The target was an FkbM family methyltransferase from Xanthobacter.

Target sequence: MGAAVLADDGGRVINPSHHERGLVAAWLGNAVGTFVDVGAGDPIRGNQTYHLELNGWKGLLIEPSVELAKALETTRKSPVVPVACAGPGAPDTLQLWLLGWEARSHLFPGDQPSGMIRVAARTLDDILAEAGITSFDFLSVDVGGTEADVLSGFTASRFKPRLILVDDRVNFGRSRRLLRAHGYVPVRRTGHNAWFVPRRLARIALADRMTLAWHYGPARLTRRLMRRVMV

Starting nanobody, numbered sequentially along the chain: QVQLQESGGGLVQAGGSLRLSCAASGSNLRYSRMGWYRQAPGKEREFVAAIRFFGITKYADSVKGRFTISRDNAKNTVYLQMNSLKPEDTAVYYCAVQIPLDYDNVYWGQGTQVTVSS

All structures and binding effects described here are model predictions, not experimental findings.

The first round, I56T with L101S and V106Y, brought essentially no change in predicted binding from the parent sequence, the best design so far. In the binder's CDR2, Ile56 had only rested against target Glu73, whereas Thr56 also hydrogen-bonded to it. In CDR3, Ser101 exchanged the leucine's packing against target Thr34, Gly59 and Ile133 for contact with Gly132, and position 106 made no lasting contact in either form. The pose shifted, and gains may have offset losses. The edits were not kept.

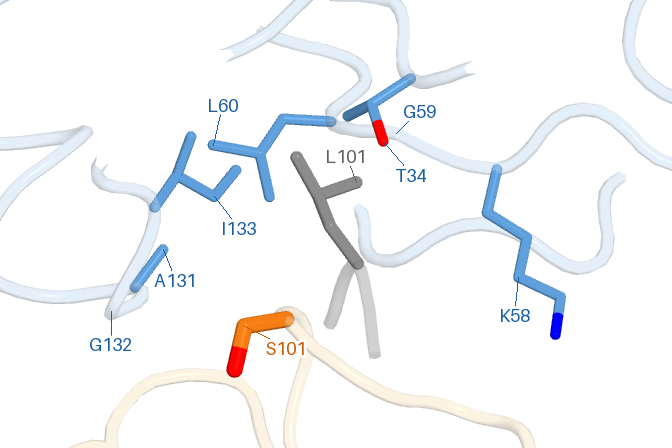
L101S near target Thr34, Gly59, Gly132 and Ile133, with the old side chain in gray, the new one in orange and target residues in blue. Throughout, dashed lines are the polar contacts of just the one model drawn; the text counts only contacts that most of the models share.

In the presence of I56T alone, predicted binding appeared unaffected. Threonine again added side-chain and backbone hydrogen bonds to target Glu73, and binder Arg30 gained a salt bridge with target Glu130. Such polar contacts may have done little more than repay the cost of displacing water. The parent sequence was retained.

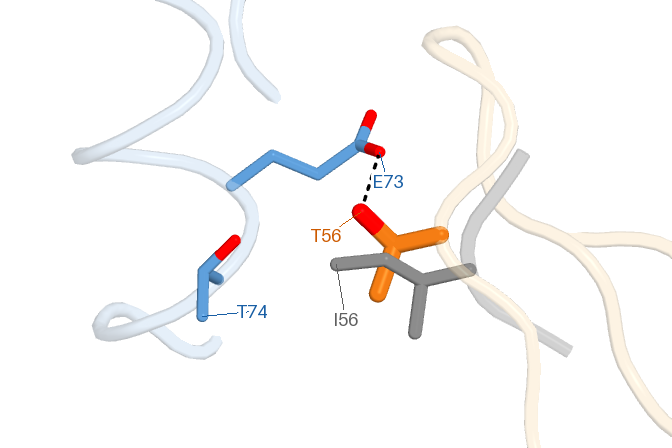
I56T beside target Glu73 and Thr74.

The variant assessed in round three carried F54H, L101F and Y103W, and its predicted binding was weaker than that of the parent sequence. Binder Phe54 had lain against target Ala69, Lys70, Glu73 and Pro82, Leu101 against the patch around Ile133, and Tyr103 against Lys58. The variant could not be placed reliably on the target, so its contacts offered no explanation, and it was set aside.

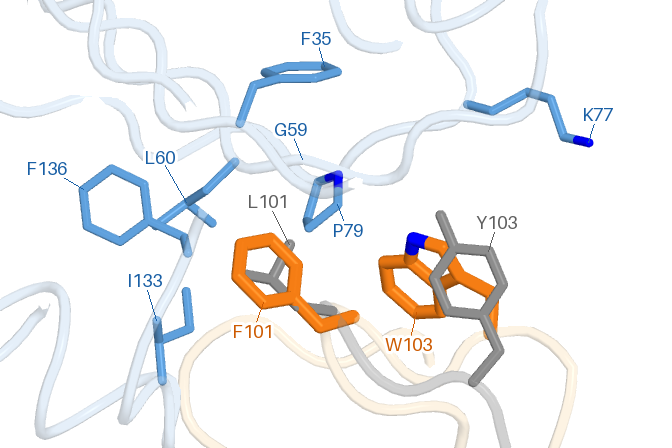
L101F and Y103W near target Gly59, Lys77, Pro79 and Ile133.

Round four, R52V with F53L and L101I, was a large predicted regression and was discarded. Binder Arg52 had hydrogen-bonded to the target backbone at Glu73, Arg76, Lys77 and Ser78, while the backbone of Phe53 bonded to Glu73. A valine side chain cannot donate hydrogen bonds, which suggested a cause, although the combined edits and the lack of a dependable pose left it unproven.

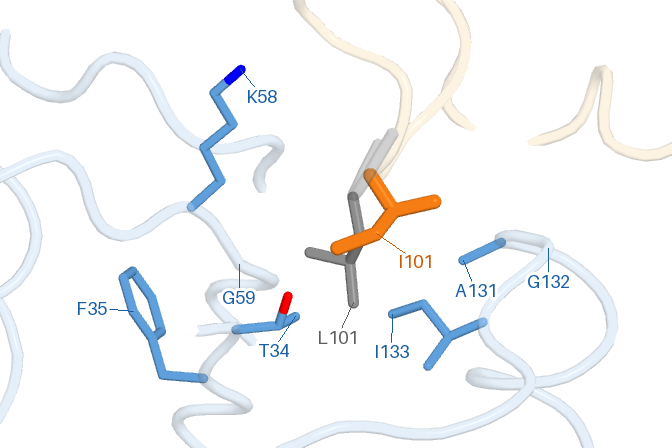
L101I near target Thr34, Gly59 and Ile133.

With I56T, Y103W and V106Y together, predicted binding appeared enhanced. Where binder Tyr103 had touched only target Lys58, the larger tryptophan spread across Glu53, Lys58, Lys77, Ser78 and Pro79. Thr56 and the backbone of binder Gly55 hydrogen-bonded to target Glu73, while Tyr106 had no persistent partner. Since I56T had been neutral alone, the broader aromatic packing was a plausible contributor, though it was not isolated. This variant became the parent sequence.

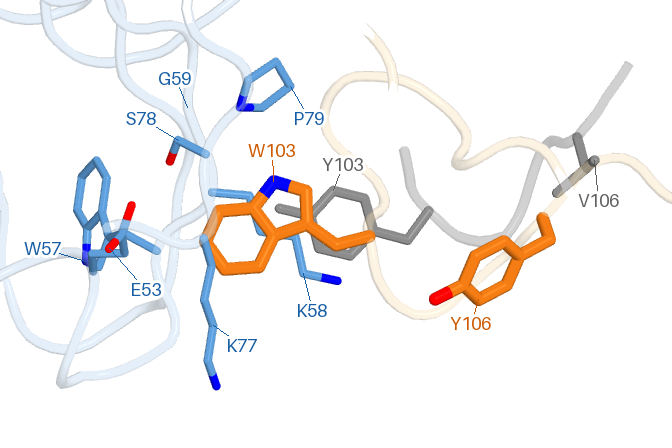
Y103W and V106Y, shown with target Glu53, Lys58, Lys77, Ser78 and Pro79.

Round six assessed R52T, F53K and G55N, for which computed binding was far weaker than that of the parent sequence. All the original residues had hydrogen-bonded to target Glu73, and Phe53 had also leaned on target Pro82. No trustworthy arrangement of the complex emerged. Threonine was probably too short to replace the arginine, but the other edits could also have disturbed CDR2, and none was kept.

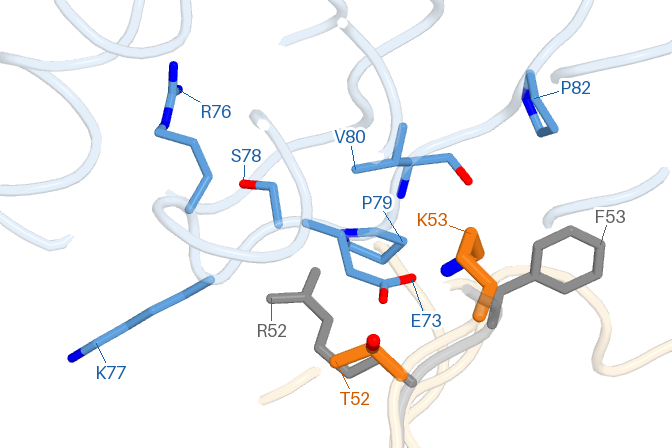
R52T and F53K, overlaid on the earlier pose, near target Glu73, Arg76, Ser78 and Pro82.

Round seven, L101S alone, was a predicted regression from the parent sequence. Serine touched target Gly132 and formed a main-chain hydrogen bond with Ala131, but gave up the leucine's packing on Thr34, Gly59 and Ile133. Binder Trp103 also lost its packing against target Lys58, Lys77 and Ser78, while gaining a bond to the Lys77 backbone. In this setting leucine seemed to help seat the tryptophan, and it was retained.

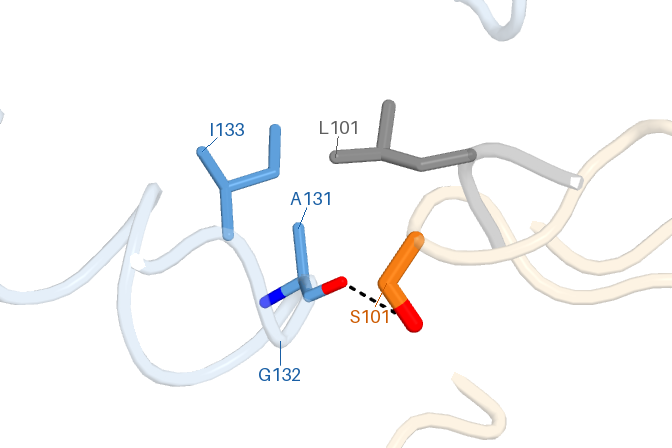
L101S near target Ala131, Gly132 and Ile133, with the old binder overlaid on the new pose.

In the presence of S27H, Y31W and R52N, modelled binding appeared greatly diminished. In CDR1, position 27 only grazed the target before and after, while Trp31 kept the tyrosine's contacts with target Val81 and Pro82 and added Val83, Glu130 and Ala131. Asn52 bonded to target Glu73 but lacked the arginine's bonds to the target backbone, and binder residues 53 to 55 lost their backbone bonds to Glu73. New contacts, including a salt bridge from binder Arg33 to Glu73, apparently could not compensate, and the edits were dropped.

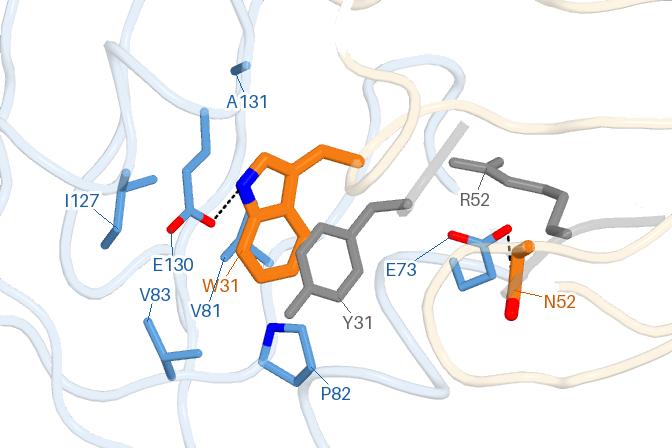
Y31W and R52N near target Glu73, Val81, Pro82 and Glu130.

The ninth variant combined R30K, R52W and L101F, and its predicted binding was far weaker than that of the parent sequence. Trp52 lay against target Glu73 without the arginine's hydrogen bonds. Lys30 made closer contact with target Glu130 but brought its positive charge near Arg122, and Phe101 added target Lys58 and Phe136 to the leucine's contacts. Extra packing again seemed a poor substitute for the polar network, and the variant was rejected.

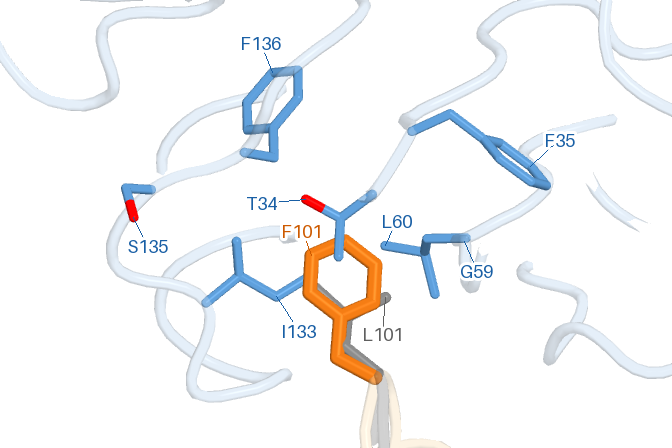
L101F near target Thr34, Gly59, Ile133 and Phe136.

Round ten, Y31I with R52L and P100R, was a large regression in predicted binding and was not carried forward. Binder Tyr31 had covered target Val81 and Pro82, and Pro100 had met Ala131. Leucine could not supply the hydrogen bonds of Arg52, but without a credible pose the effects of the edits could not be separated.

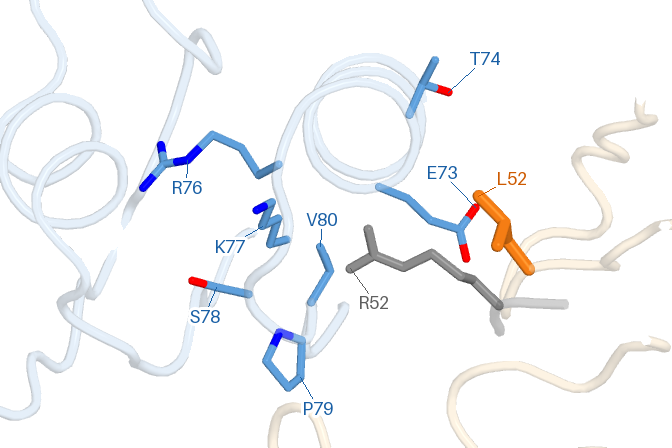
R52L near target Glu73, Arg76, Lys77 and Ser78.

With R52W as the only edit, predicted binding appeared greatly diminished. Arg52 had bonded to the backbone of target Glu73, Arg76 and Ser78, and the tryptophan variant had no well-defined placement. Arginine's long side chain ends in a positively charged group that can donate hydrogen bonds to several carbonyls at once, which probably suited this site where a target helix gives way to a loop. That reading also fitted the variants carrying valine, threonine, asparagine or leucine here. Arg52 stayed.

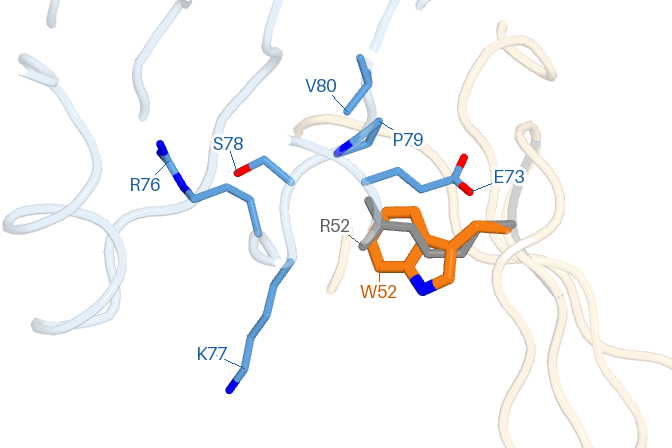
R52W, overlaid on the earlier pose, near target Glu73, Arg76 and Ser78.

Round twelve assessed F54A, whose predicted binding was stronger than that of the parent sequence. Alanine gave up the ring's contacts with target Ala69, Lys70 and Pro82 but kept the packing and backbone bond to Glu73. Meanwhile binder Tyr31 left target Pro82 to pack against Ile127 and Glu130 and hydrogen-bond to the latter. Removing bulk beside the helix may have let the binder settle more favorably. F54A was carried forward.

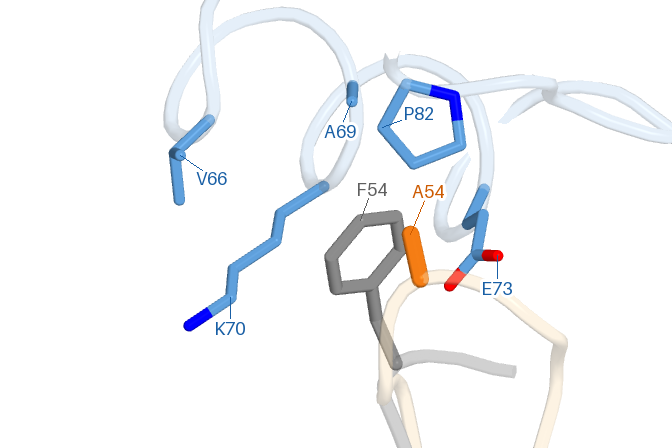
F54A near target Ala69, Lys70, Glu73 and Pro82.

Round thirteen, N28G with F53L and W103Y, was a predicted regression from the parent sequence. Gly28 only brushed target Ala131 and Gly132, against which the asparagine had packed. Leu53 preserved the phenylalanine's contacts with target Glu73 and Pro82, and Tyr103 preserved those of the tryptophan while adding a hydrogen bond to target Ser78. These modest differences did not clearly explain the outcome, and the variant was set aside.

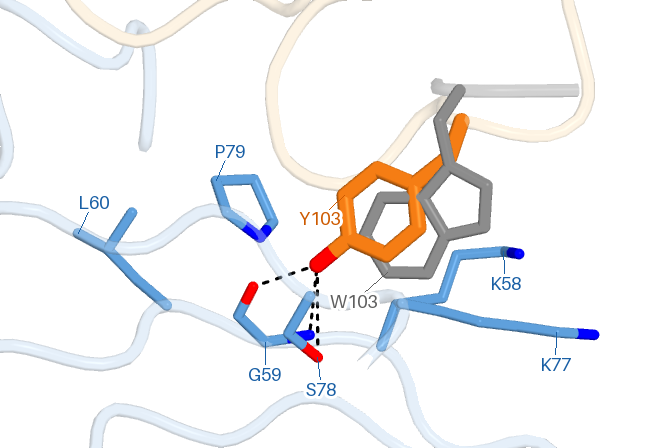
W103Y near target Lys58, Lys77, Ser78 and Pro79.

In the presence of N28G, L101S and W103Y, predicted binding appeared enhanced. Gly28 again loosened its contact, and Ser101 traded the leucine's packing for target Gly132. Tyr103 lost the tryptophan's contact with target Lys77 but hydrogen-bonded to Ser78 and the Gly59 backbone. Binder Arg30 gained a main-chain bond with target Glu130, against which Tyr31 no longer packed.

L101S had been unfavorable beside Trp103 and part of a neutral combination in round one, so its effect seemed to depend on context. The smaller residue may have given the tyrosine access to Gly59, although the comparison with round thirteen also involved keeping Phe53. The edits entered the parent sequence together.

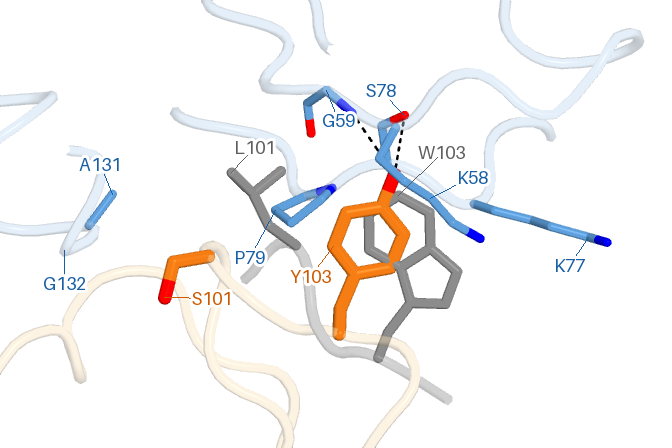
W103Y and L101S near target Lys58, Gly59, Ser78 and Gly132.

The fifteenth variant carried R30K, T56F and Y103R, and its computed binding was far weaker than that of the parent sequence. Lys30 reproduced the arginine's contacts. Phe56 reached target Thr74 but lost the threonine's side-chain bond to Glu73. Arg103 bonded to target Ser78 and the Lys77 backbone, but lost the bond to Gly59 and placed a positive charge beside Lys58. Lost hydrogen bonds or charge repulsion could have been responsible, and the edits were discarded.

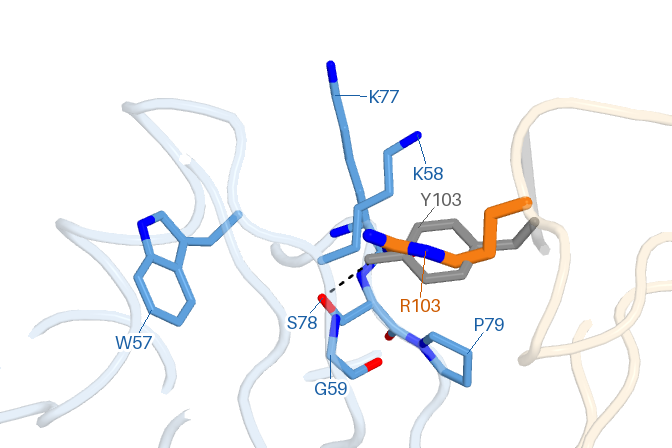
Y103R near target Lys58, Gly59, Lys77 and Ser78.

Round sixteen, G28K with R30N and Y31R, was a large predicted regression, leaving the parent sequence in place. Gly28 had only skimmed the target, but Arg30 and Tyr31 had both bonded to target Glu130, with the tyrosine ring against Val81, Ile127 and Ala131. A charged side chain may have suited that nonpolar patch poorly, though the modelled pose was too uncertain to show it.

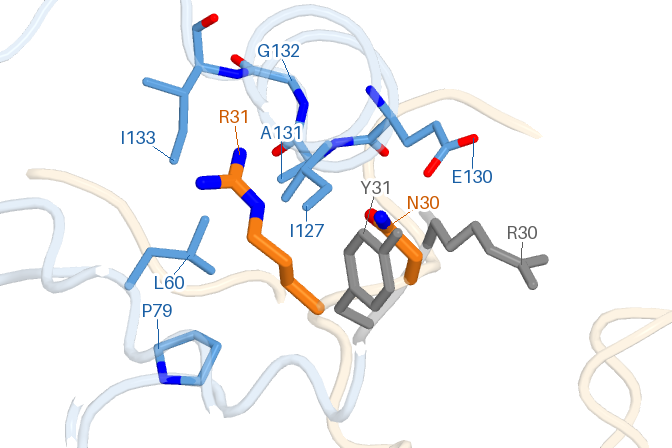
Y31R and R30N, overlaid on the earlier pose, near target Ile127, Glu130 and Ala131.

The best design overall came from round fourteen. It differed from the start by N28G, F54A, I56T, L101S and V106Y, had a confidently modelled interface, and was predicted to bind far better than the starting nanobody.

Final sequence: QVQLQESGGGLVQAGGSLRLSCAASGSGLRYSRMGWYRQAPGKEREFVAAIRFAGTTKYADSVKGRFTISRDNAKNTVYLQMNSLKPEDTAVYYCAVQIPSDYDNYYWGQGTQVTVSS

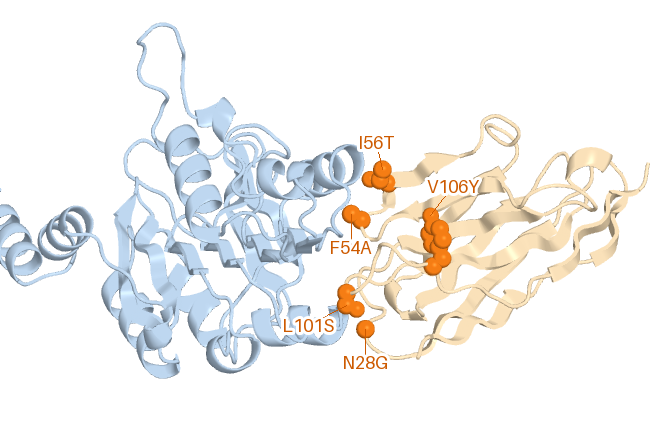
The whole final complex, with the target in pale blue, the binder in pale orange and side chains that differ from the start as orange spheres.

The predictions favored, above all, arginine at binder position 52, bonding to the target backbone at Glu73, Arg76 and Ser78. Around it they favored a CDR2 whose backbone could engage Glu73, with a small residue such as alanine at 54. The best design also had Phe53 against target Pro82 and a hydrogen-bonding threonine at 56, although I56T alone was neutral. In CDR1, the favored arrangement placed tyrosine at 31 over target Val81, Ile127 and Ala131, with both it and the backbone of residue 30 bonding to Glu130.

In CDR3, the predictions favored an aromatic residue at 103 against target Lys58, Ser78 and Pro79, apparently matched to position 101: tryptophan with leucine, or tyrosine with serine alongside Gly28. Binder Pro100 added packing and Asp104 a salt bridge to target Lys58, while Tyr106 had no evident role. The predictions weighed most clearly against replacing Arg52, even when packing increased elsewhere. Less certainly, because these edits came only in combinations, they also weighed against replacing Phe53, putting a bulky ring at 56, or introducing positive charge at 31 or 103.